# Changing a nanobody at the surface of a general stress protein

The target is a general stress protein from Thermoactinomyces, or possibly one domain of it.

Target sequence: MIENRGQLEEVLAGYDRLLLFKHSTRCPVSAQAFDEFQRFLKNTDADRRVPAAVVHVIEQREVSDAVSERFGIRHESPQVMWIKDGKVCWHTSHSNITAEKIGQAVSEPR

Starting nanobody: QVQLQESGGGLVQAGGSLRLSCAASGNPISRYNIGWYRQAPGKEREFVAAIFRNGNILYADSVKGRFTISRDNAKNTVYLQMNSLKPEDTAVYYCASRDKGYWGQGTQVTVSS

Co-folded model of the target and the binder:
Amino acid sequence: MIENRGQLEEVLAGYDRLLLFKHSTRCPVSAQAFDEFQRFLKNTDADRRVPAAVVHVIEQREVSDAVSERFGIRHESPQVMWIKDGKVCWHTSHSNITAEKIGQAVSEPR
Amino acid sequence: QVQLQESGGGLVQAGGSLRLSCAASGNPISRYNIGWYRQAPGKEREFVAAIFRNGNILYADSVKGRFTISRDNAKNTVYLQMNSLKPEDTAVYYCASRDKGYWGQGTQVTVSS
Repeated sequence: MIENRGQLEEVLAGYDRLLLFKHSTRCPVSAQAFDEFQRFLKNTDADRRVPAAVVHVIEQREVSDAVSERFGIRHESPQVMWIKDGKVCWHTSHSNITAEKIGQAVSEPR
Repeated sequence: QVQLQESGGGLVQAGGSLRLSCAASGNPISRYNIGWYRQAPGKEREFVAAIFRNGNILYADSVKGRFTISRDNAKNTVYLQMNSLKPEDTAVYYCASRDKGYWGQGTQVTVSS
């Protein structure tokens, strides 16, 4: 879990590929999307494991704002992003967050 | 399979400038995401700046506007231009491909007031 802007910078610099989830722990829509996110992570084959991180959008608002500012992507909650070499290659939000769509995005060449 | 070696450190007065170099051998530096990190005595190592293989650049907030990272593929080298240096910038500076686990041995930068 990313707790401050310094940790965000460290994670972005430290991984060439990163799956980032923005979570609201008090929102039922976010809870359903988080279950899908976890289902993707749990069912990923060993040769397809990806680094993943979570931002709690209420408790870590500064970090959540920094993500939107850094990438120029409108904040949504819940929201998931696939980041490669410091660039968001795919993102989606709300009920569009499914383990299948995440799997498709991370499997694309680029 | 890449070896990284830093150079260009030294003693400089506050407000001064230094240019650090991170020379790569064994493989083209353009294949790696390269970052600069620094560690002051008694502190944990902290991120300074990175240049990704796709050319994207990331700076820590504490150095934005003062430091510039760049890459010269023909010389197989990544540079860190450090301007407007402060005593707080005193540290050993390391270059690294952190995601691949390759680290240089570090170069000392000392900024006197």

The site spans the target's helical residues from R5 to G14 and R70, the loop residues Y15, D16, D85 and G86, and the strand residue K87. Nanobody numbering is sequential, not by an antibody scheme.

All structures and binding effects here are computed, not measured. Each mutant is compared with the template, the best design so far.

## R98->K

Binder R98, in CDR3, forms a salt bridge with target E10. How does R98->K rate for predicted binding?

Beneficial, most likely. K98 keeps the bridge and packs against target G14, while binder F52 gains contact with target L12 and A13. The slimmer lysine may let the surfaces settle closer. This mutant becomes the template.

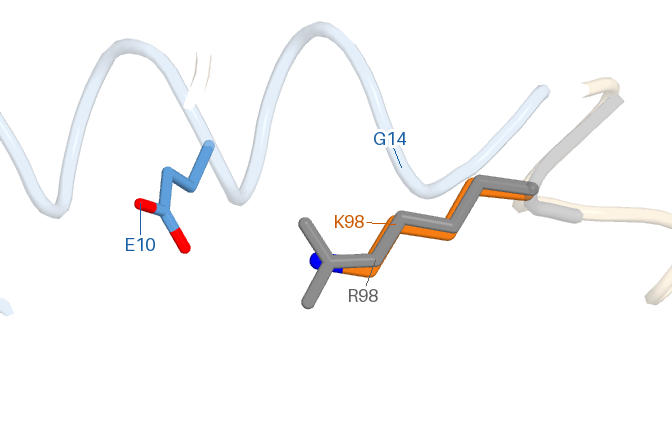
R98->K near target E10 and G14, with the old side chain gray, the new one orange and target residues blue. Each close-up shows one of several predicted models, with close polar atoms joined by dashes; the description keeps to bonds found in a majority of the models.

## L58->P

Binder L58, in CDR2, rests against target E9, A13 and R70. Does the L58->P mutant gain or lose predicted affinity?

It loses a great deal. No reliable pose emerges, so contacts cannot explain why. This template may depend on leucine's packing.

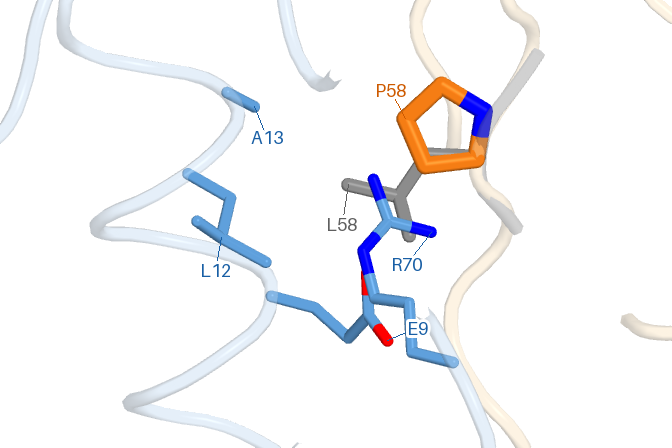
L58->P near target E9, L12, A13 and R70.

## N54->S

Binder N54, in CDR2, hydrogen-bonds to the backbone of target D85. How is modelled binding affected by N54->S?

Very negatively, and the complex is left uncertain. Serine can also form hydrogen bonds, so the cause is unclear and may be particular to this template.

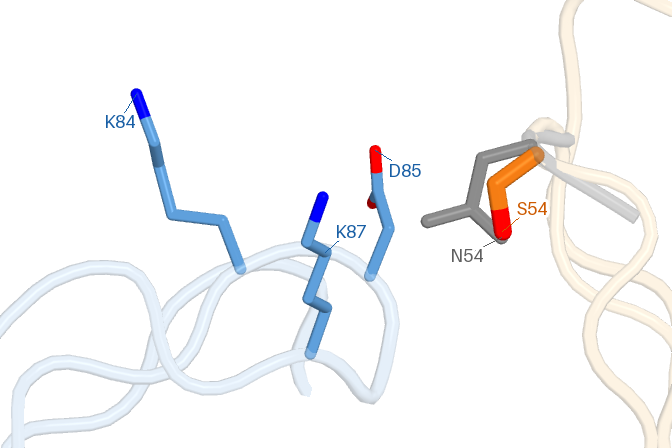
N54->S laid onto the template's pose, near target K84, D85 and K87.

## F52->H, L58->Q and D99->R

Binder F52, in CDR2, packs against target L12, A13, D85 and G86, and binder L58 against target E9, A13 and R70. In CDR3, D99 touches target Y15 and sits near the like charge of target D16. How do F52->H, L58->Q and D99->R rate together?

Very harmful, most likely, with no dependable binding mode predicted. Making two hydrophobic contacts polar could be costly, but no single change can be blamed.

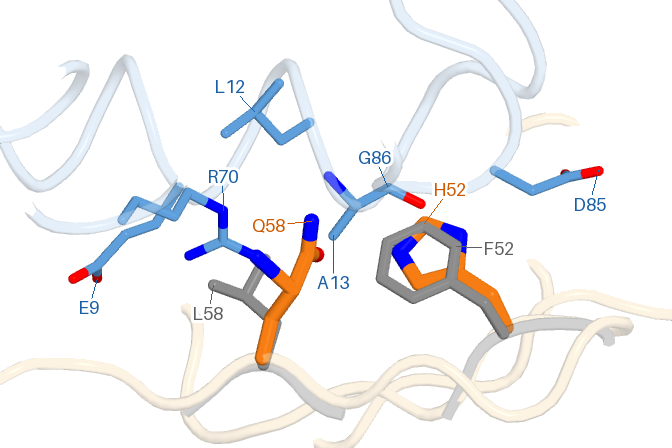
L58->Q and F52->H near target E9, L12, A13, R70, D85 and G86.

## K100->I

Binder K100, in CDR3, pairs with the negative charge of target D16. Is the K100->I mutant expected to gain or lose affinity?

It is expected to lose heavily, and has no convincing pose. Isoleucine cannot form a salt bridge, which suggests that this charge pair matters.

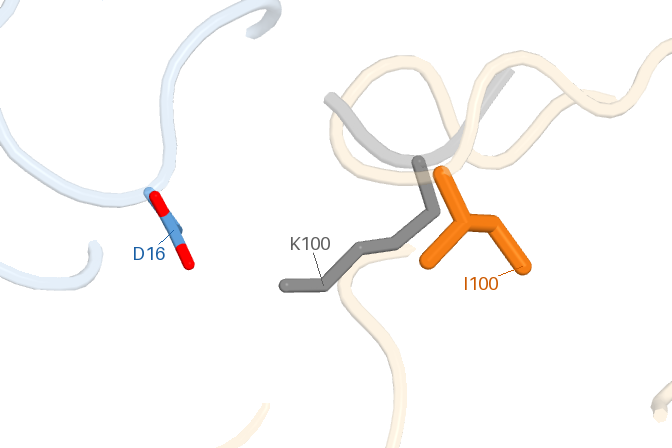
K100->I laid onto the template's pose, near target D16.

## Y59->L

Binder Y59, in CDR2, only grazes target E9 and R70. What does Y59->L do to predicted binding?

Very little. L59 still brushes target E9, and binder F52 loses contact with target L12. The position seems peripheral, and the template stays.

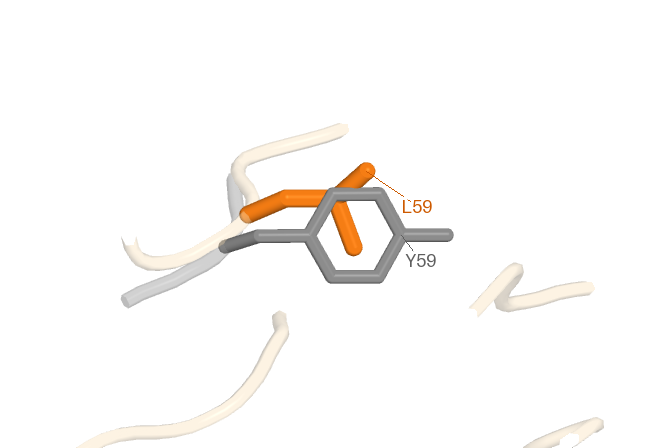
Y59->L, with no target residue close enough to be drawn.

## F52->Y, N54->S and D99->S

Binder F52 lies against target L12, A13, D85 and G86, and binder N54 bonds to target D85's backbone. Binder D99 touches target Y15, close to the similarly charged D16. How would you rate F52->Y, N54->S and D99->S together?

Beneficial for predicted binding, most likely. Y52 hydrogen-bonds to target L12's backbone and still packs on D85 and G86. S54 keeps the backbone bond to target D85. S99 hydrogen-bonds to target D16, as does binder N33, and binder I57's backbone bonds to target R70.

Relieved repulsion and added hydrogen bonds could explain the gain, though the credit cannot be divided. All three changes enter the template, including the serine that fared badly alone.

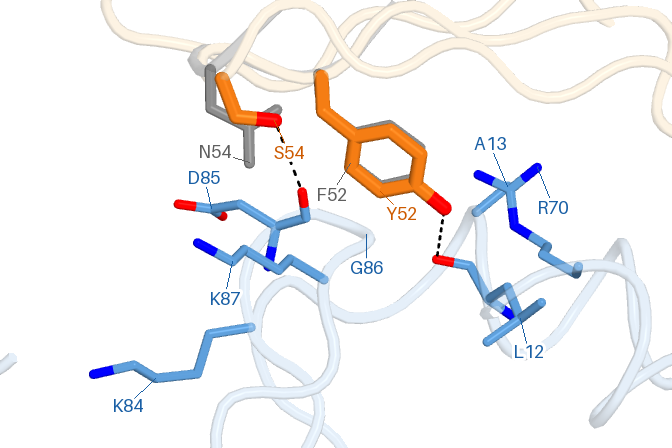
F52->Y and N54->S near target L12, A13, R70, K84, D85, G86 and K87.

## L58->P

Binder L58 now contacts target E9, L12 and R70. On this template, does L58->P raise or lower predicted affinity?

It raises it greatly, and the mutant becomes the template. P58 packs against target E9 and R70. Binder Y52 shifts its hydrogen bond from target L12's backbone to A13's, and binder N33 and S54 gain packing on target D85. Binder F47 loses contact with target A13, and binder I57 its bond to target R70.

Compact, rigid proline may let the revised CDR2 seat better. The same change has opposite outcomes on two templates, so its value evidently depends on the other residues.

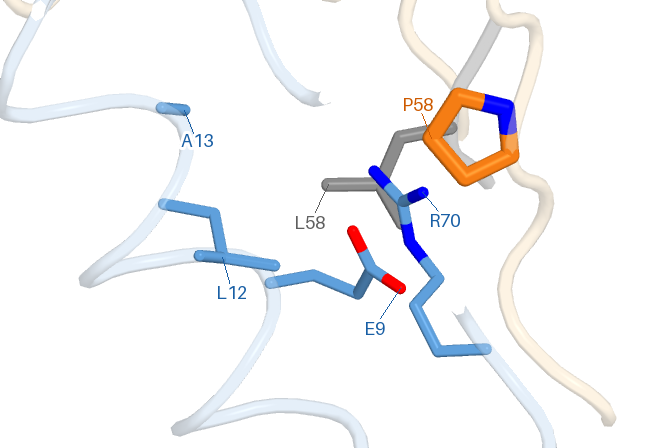
L58->P near target E9, L12, A13 and R70.

## S54->K, P58->N and K98->Y

Binder S54 contacts target D85 and K87, and binder P58 target E9 and R70. Binder K98 holds target E10 by a salt bridge and a backbone hydrogen bond, and touches A13 and G14. How do S54->K, P58->N and K98->Y affect modelled binding?

Very negatively, leaving no trustworthy pose. Losing the bridge, losing proline's rigidity or placing lysine near target K87 could each contribute.

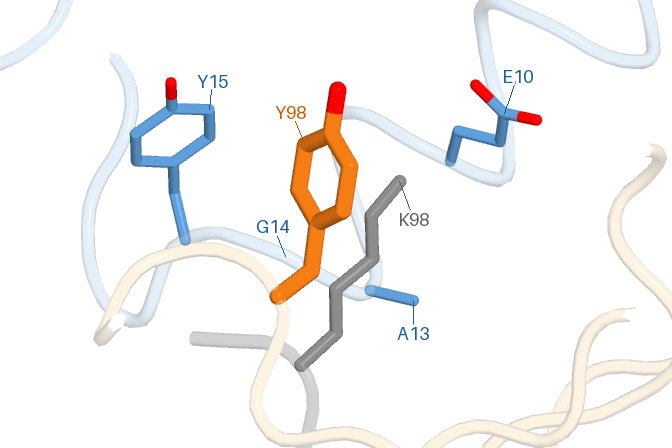
K98->Y near target E10, A13, G14 and Y15.

## S54->R

Binder S54 bonds to target D85's backbone and packs against D85 and K87. How does S54->R rate for predicted binding?

Harmful, most likely. R54 forms a salt bridge with target D85 and touches K84 and K87, but loses the backbone bond and approaches K84's positive charge. Those costs seem to outweigh the new bridge.

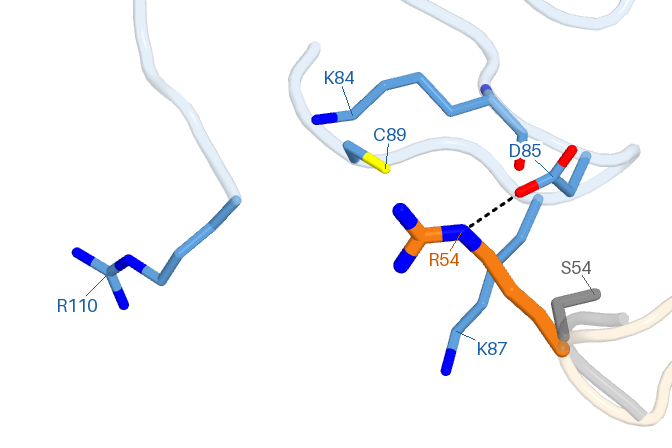
S54->R near target K84, D85, K87, C89 and R110.

## S99->F

Binder S99 makes a backbone-to-backbone hydrogen bond with target A13, packs against G14 and Y15, and hydrogen-bonds to D16. Does the S99->F mutant gain or lose computed affinity?

It loses sharply, and its placement is uncertain. Phenylalanine's ring cannot hydrogen-bond to target D16 and is probably too large for so close an approach.

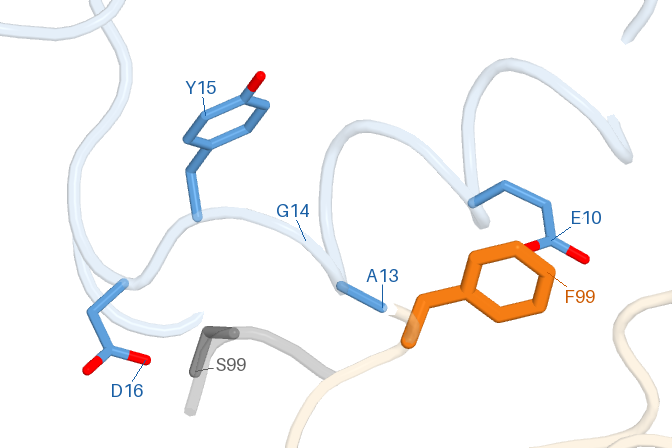
S99->F laid onto the template's pose, near target E10, A13, G14, Y15 and D16.

## P58->W

Binder P58 sits against target E9 and R70. How is predicted binding affected by P58->W?

Very negatively, with no credible pose. Tryptophan may overfill a space where proline and, less well, leucine fit.

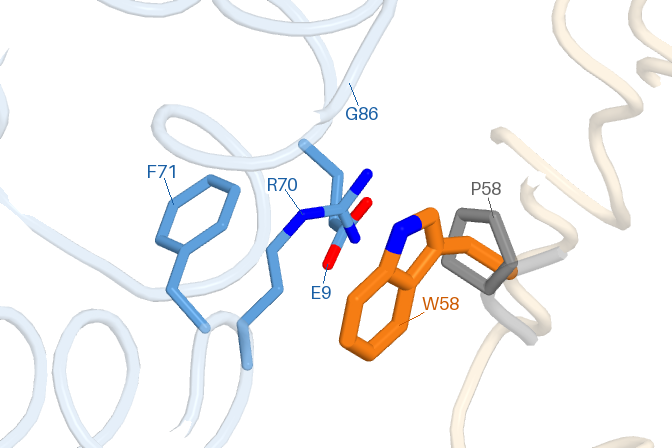
P58->W near target E9, R70, F71 and G86.

## N33->R, P58->D and Y59->Q

Binder N33, in CDR1, hydrogen-bonds to target D16 and D85. Binder P58 touches target E9 and R70, while binder Y59 has no steady contact. How do N33->R, P58->D and Y59->Q rate as a set?

Very harmful, most likely: the predicted complex is unreliable. Arginine might crowd the two target aspartates, or D58 might repel target E9, but neither effect is isolated.

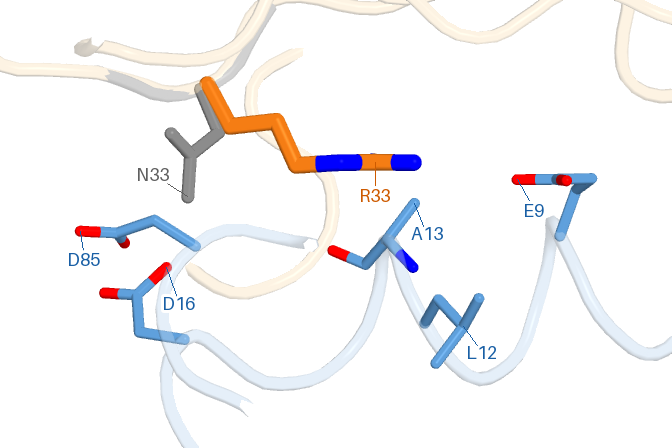
N33->R laid onto the template's pose, near target E9, L12, A13, D16 and D85.

## S99->Y

Binder S99 lies along target A13 to Y15 and bonds to D16. Does the S99->Y mutant gain or lose predicted affinity?

It loses much, with no settled pose. Tyrosine offers a hydroxyl yet fares as poorly as phenylalanine, which points to bulk as the problem.

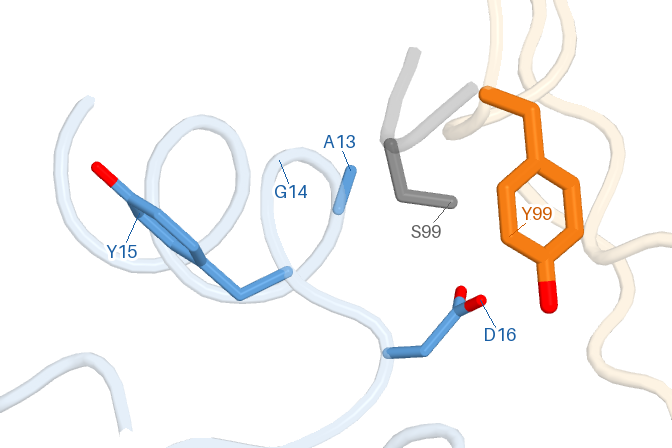
S99->Y near target A13, G14, Y15 and D16.

## N33->H, Y52->R and K98->M

Binder N33 bonds to target D16 and D85. Binder Y52 bonds to target A13's backbone and covers A13, D85 and G86, while binder K98 pairs with target E10. What do N33->H, Y52->R and K98->M do to modelled binding?

They weaken it greatly, and no dependable complex emerges. Aromatic packing and a charge pair are removed together, so the cause cannot be singled out.

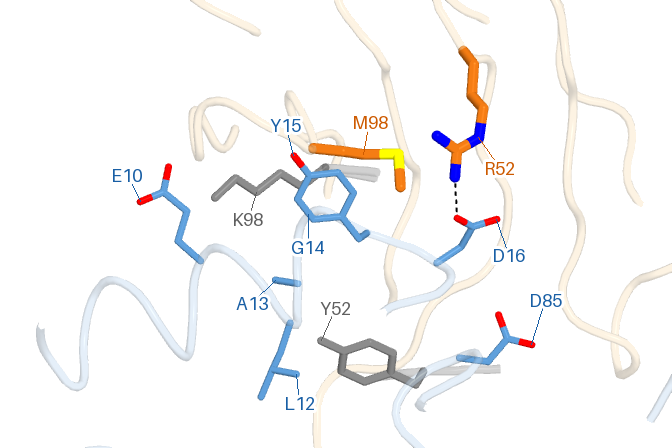
K98->M and Y52->R near target E10, L12, A13, G14, Y15, D16 and D85.

## S54->N

Binder S54 bonds to target D85's backbone and touches D85 and K87. How does S54->N rate for predicted binding?

Harmful, most likely. N54 keeps the hydrogen bond and the contact with target K87, but both it and binder N33 lose packing on target D85. Serine apparently fits more snugly in this template, although the earlier one prefers asparagine.

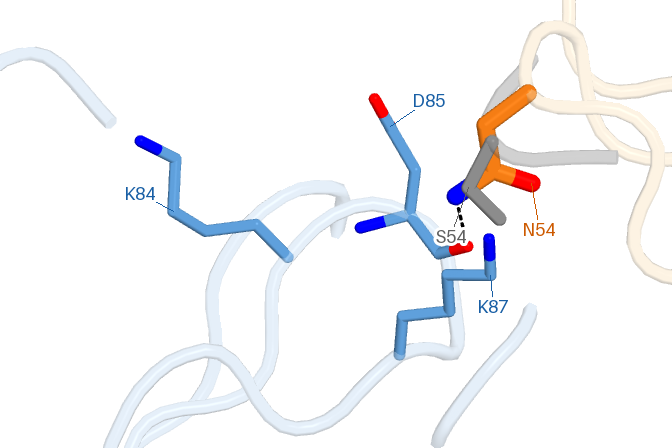
S54->N near target K84, D85 and K87.

## What the predictions favor

The best design carries F52->Y, N54->S, L58->P, R98->K and D99->S. It has a confidently modelled interface and is predicted to bind far better than the starting nanobody.

Final sequence: QVQLQESGGGLVQAGGSLRLSCAASGNPISRYNIGWYRQAPGKEREFVAAIYRSGNIPYADSVKGRFTISRDNAKNTVYLQMNSLKPEDTAVYYCASKSKGYWGQGTQVTVSS

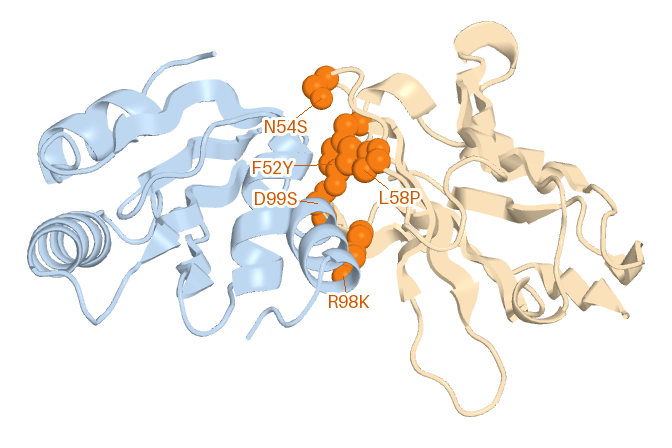
The final complex, with the target pale blue, the binder pale orange and the changed side chains as orange spheres.

The predictions favor a binder that meets the target's acidic residues with lysines at 98 and 100, pairing with target E10 and D16. Between them, a small polar serine at 99 follows the target backbone and bonds to D16.

In CDR2, they favor an aromatic residue at 52 against target A13, D85 and G86, a short hydrogen-bonding residue at 54 beside target D85, and a compact residue at 58 against target E9 and R70. Tyrosine, serine and proline do best together, but S54 and P58 each fare badly on the earlier template.

Binder N33 links target D16 and D85, supported by binder R53's salt bridge to D85. In the framework, Y37 and F47 pack on target E10 and D61 pairs with target R5, though these roles, like R53's, are untested. Binder position 59 appears to matter little.

The predictions argue against large aromatics at binder positions 58 and 99, a long positive side chain at 54 near target K84 and K87, and trading the charge at 100 for a hydrophobic side chain.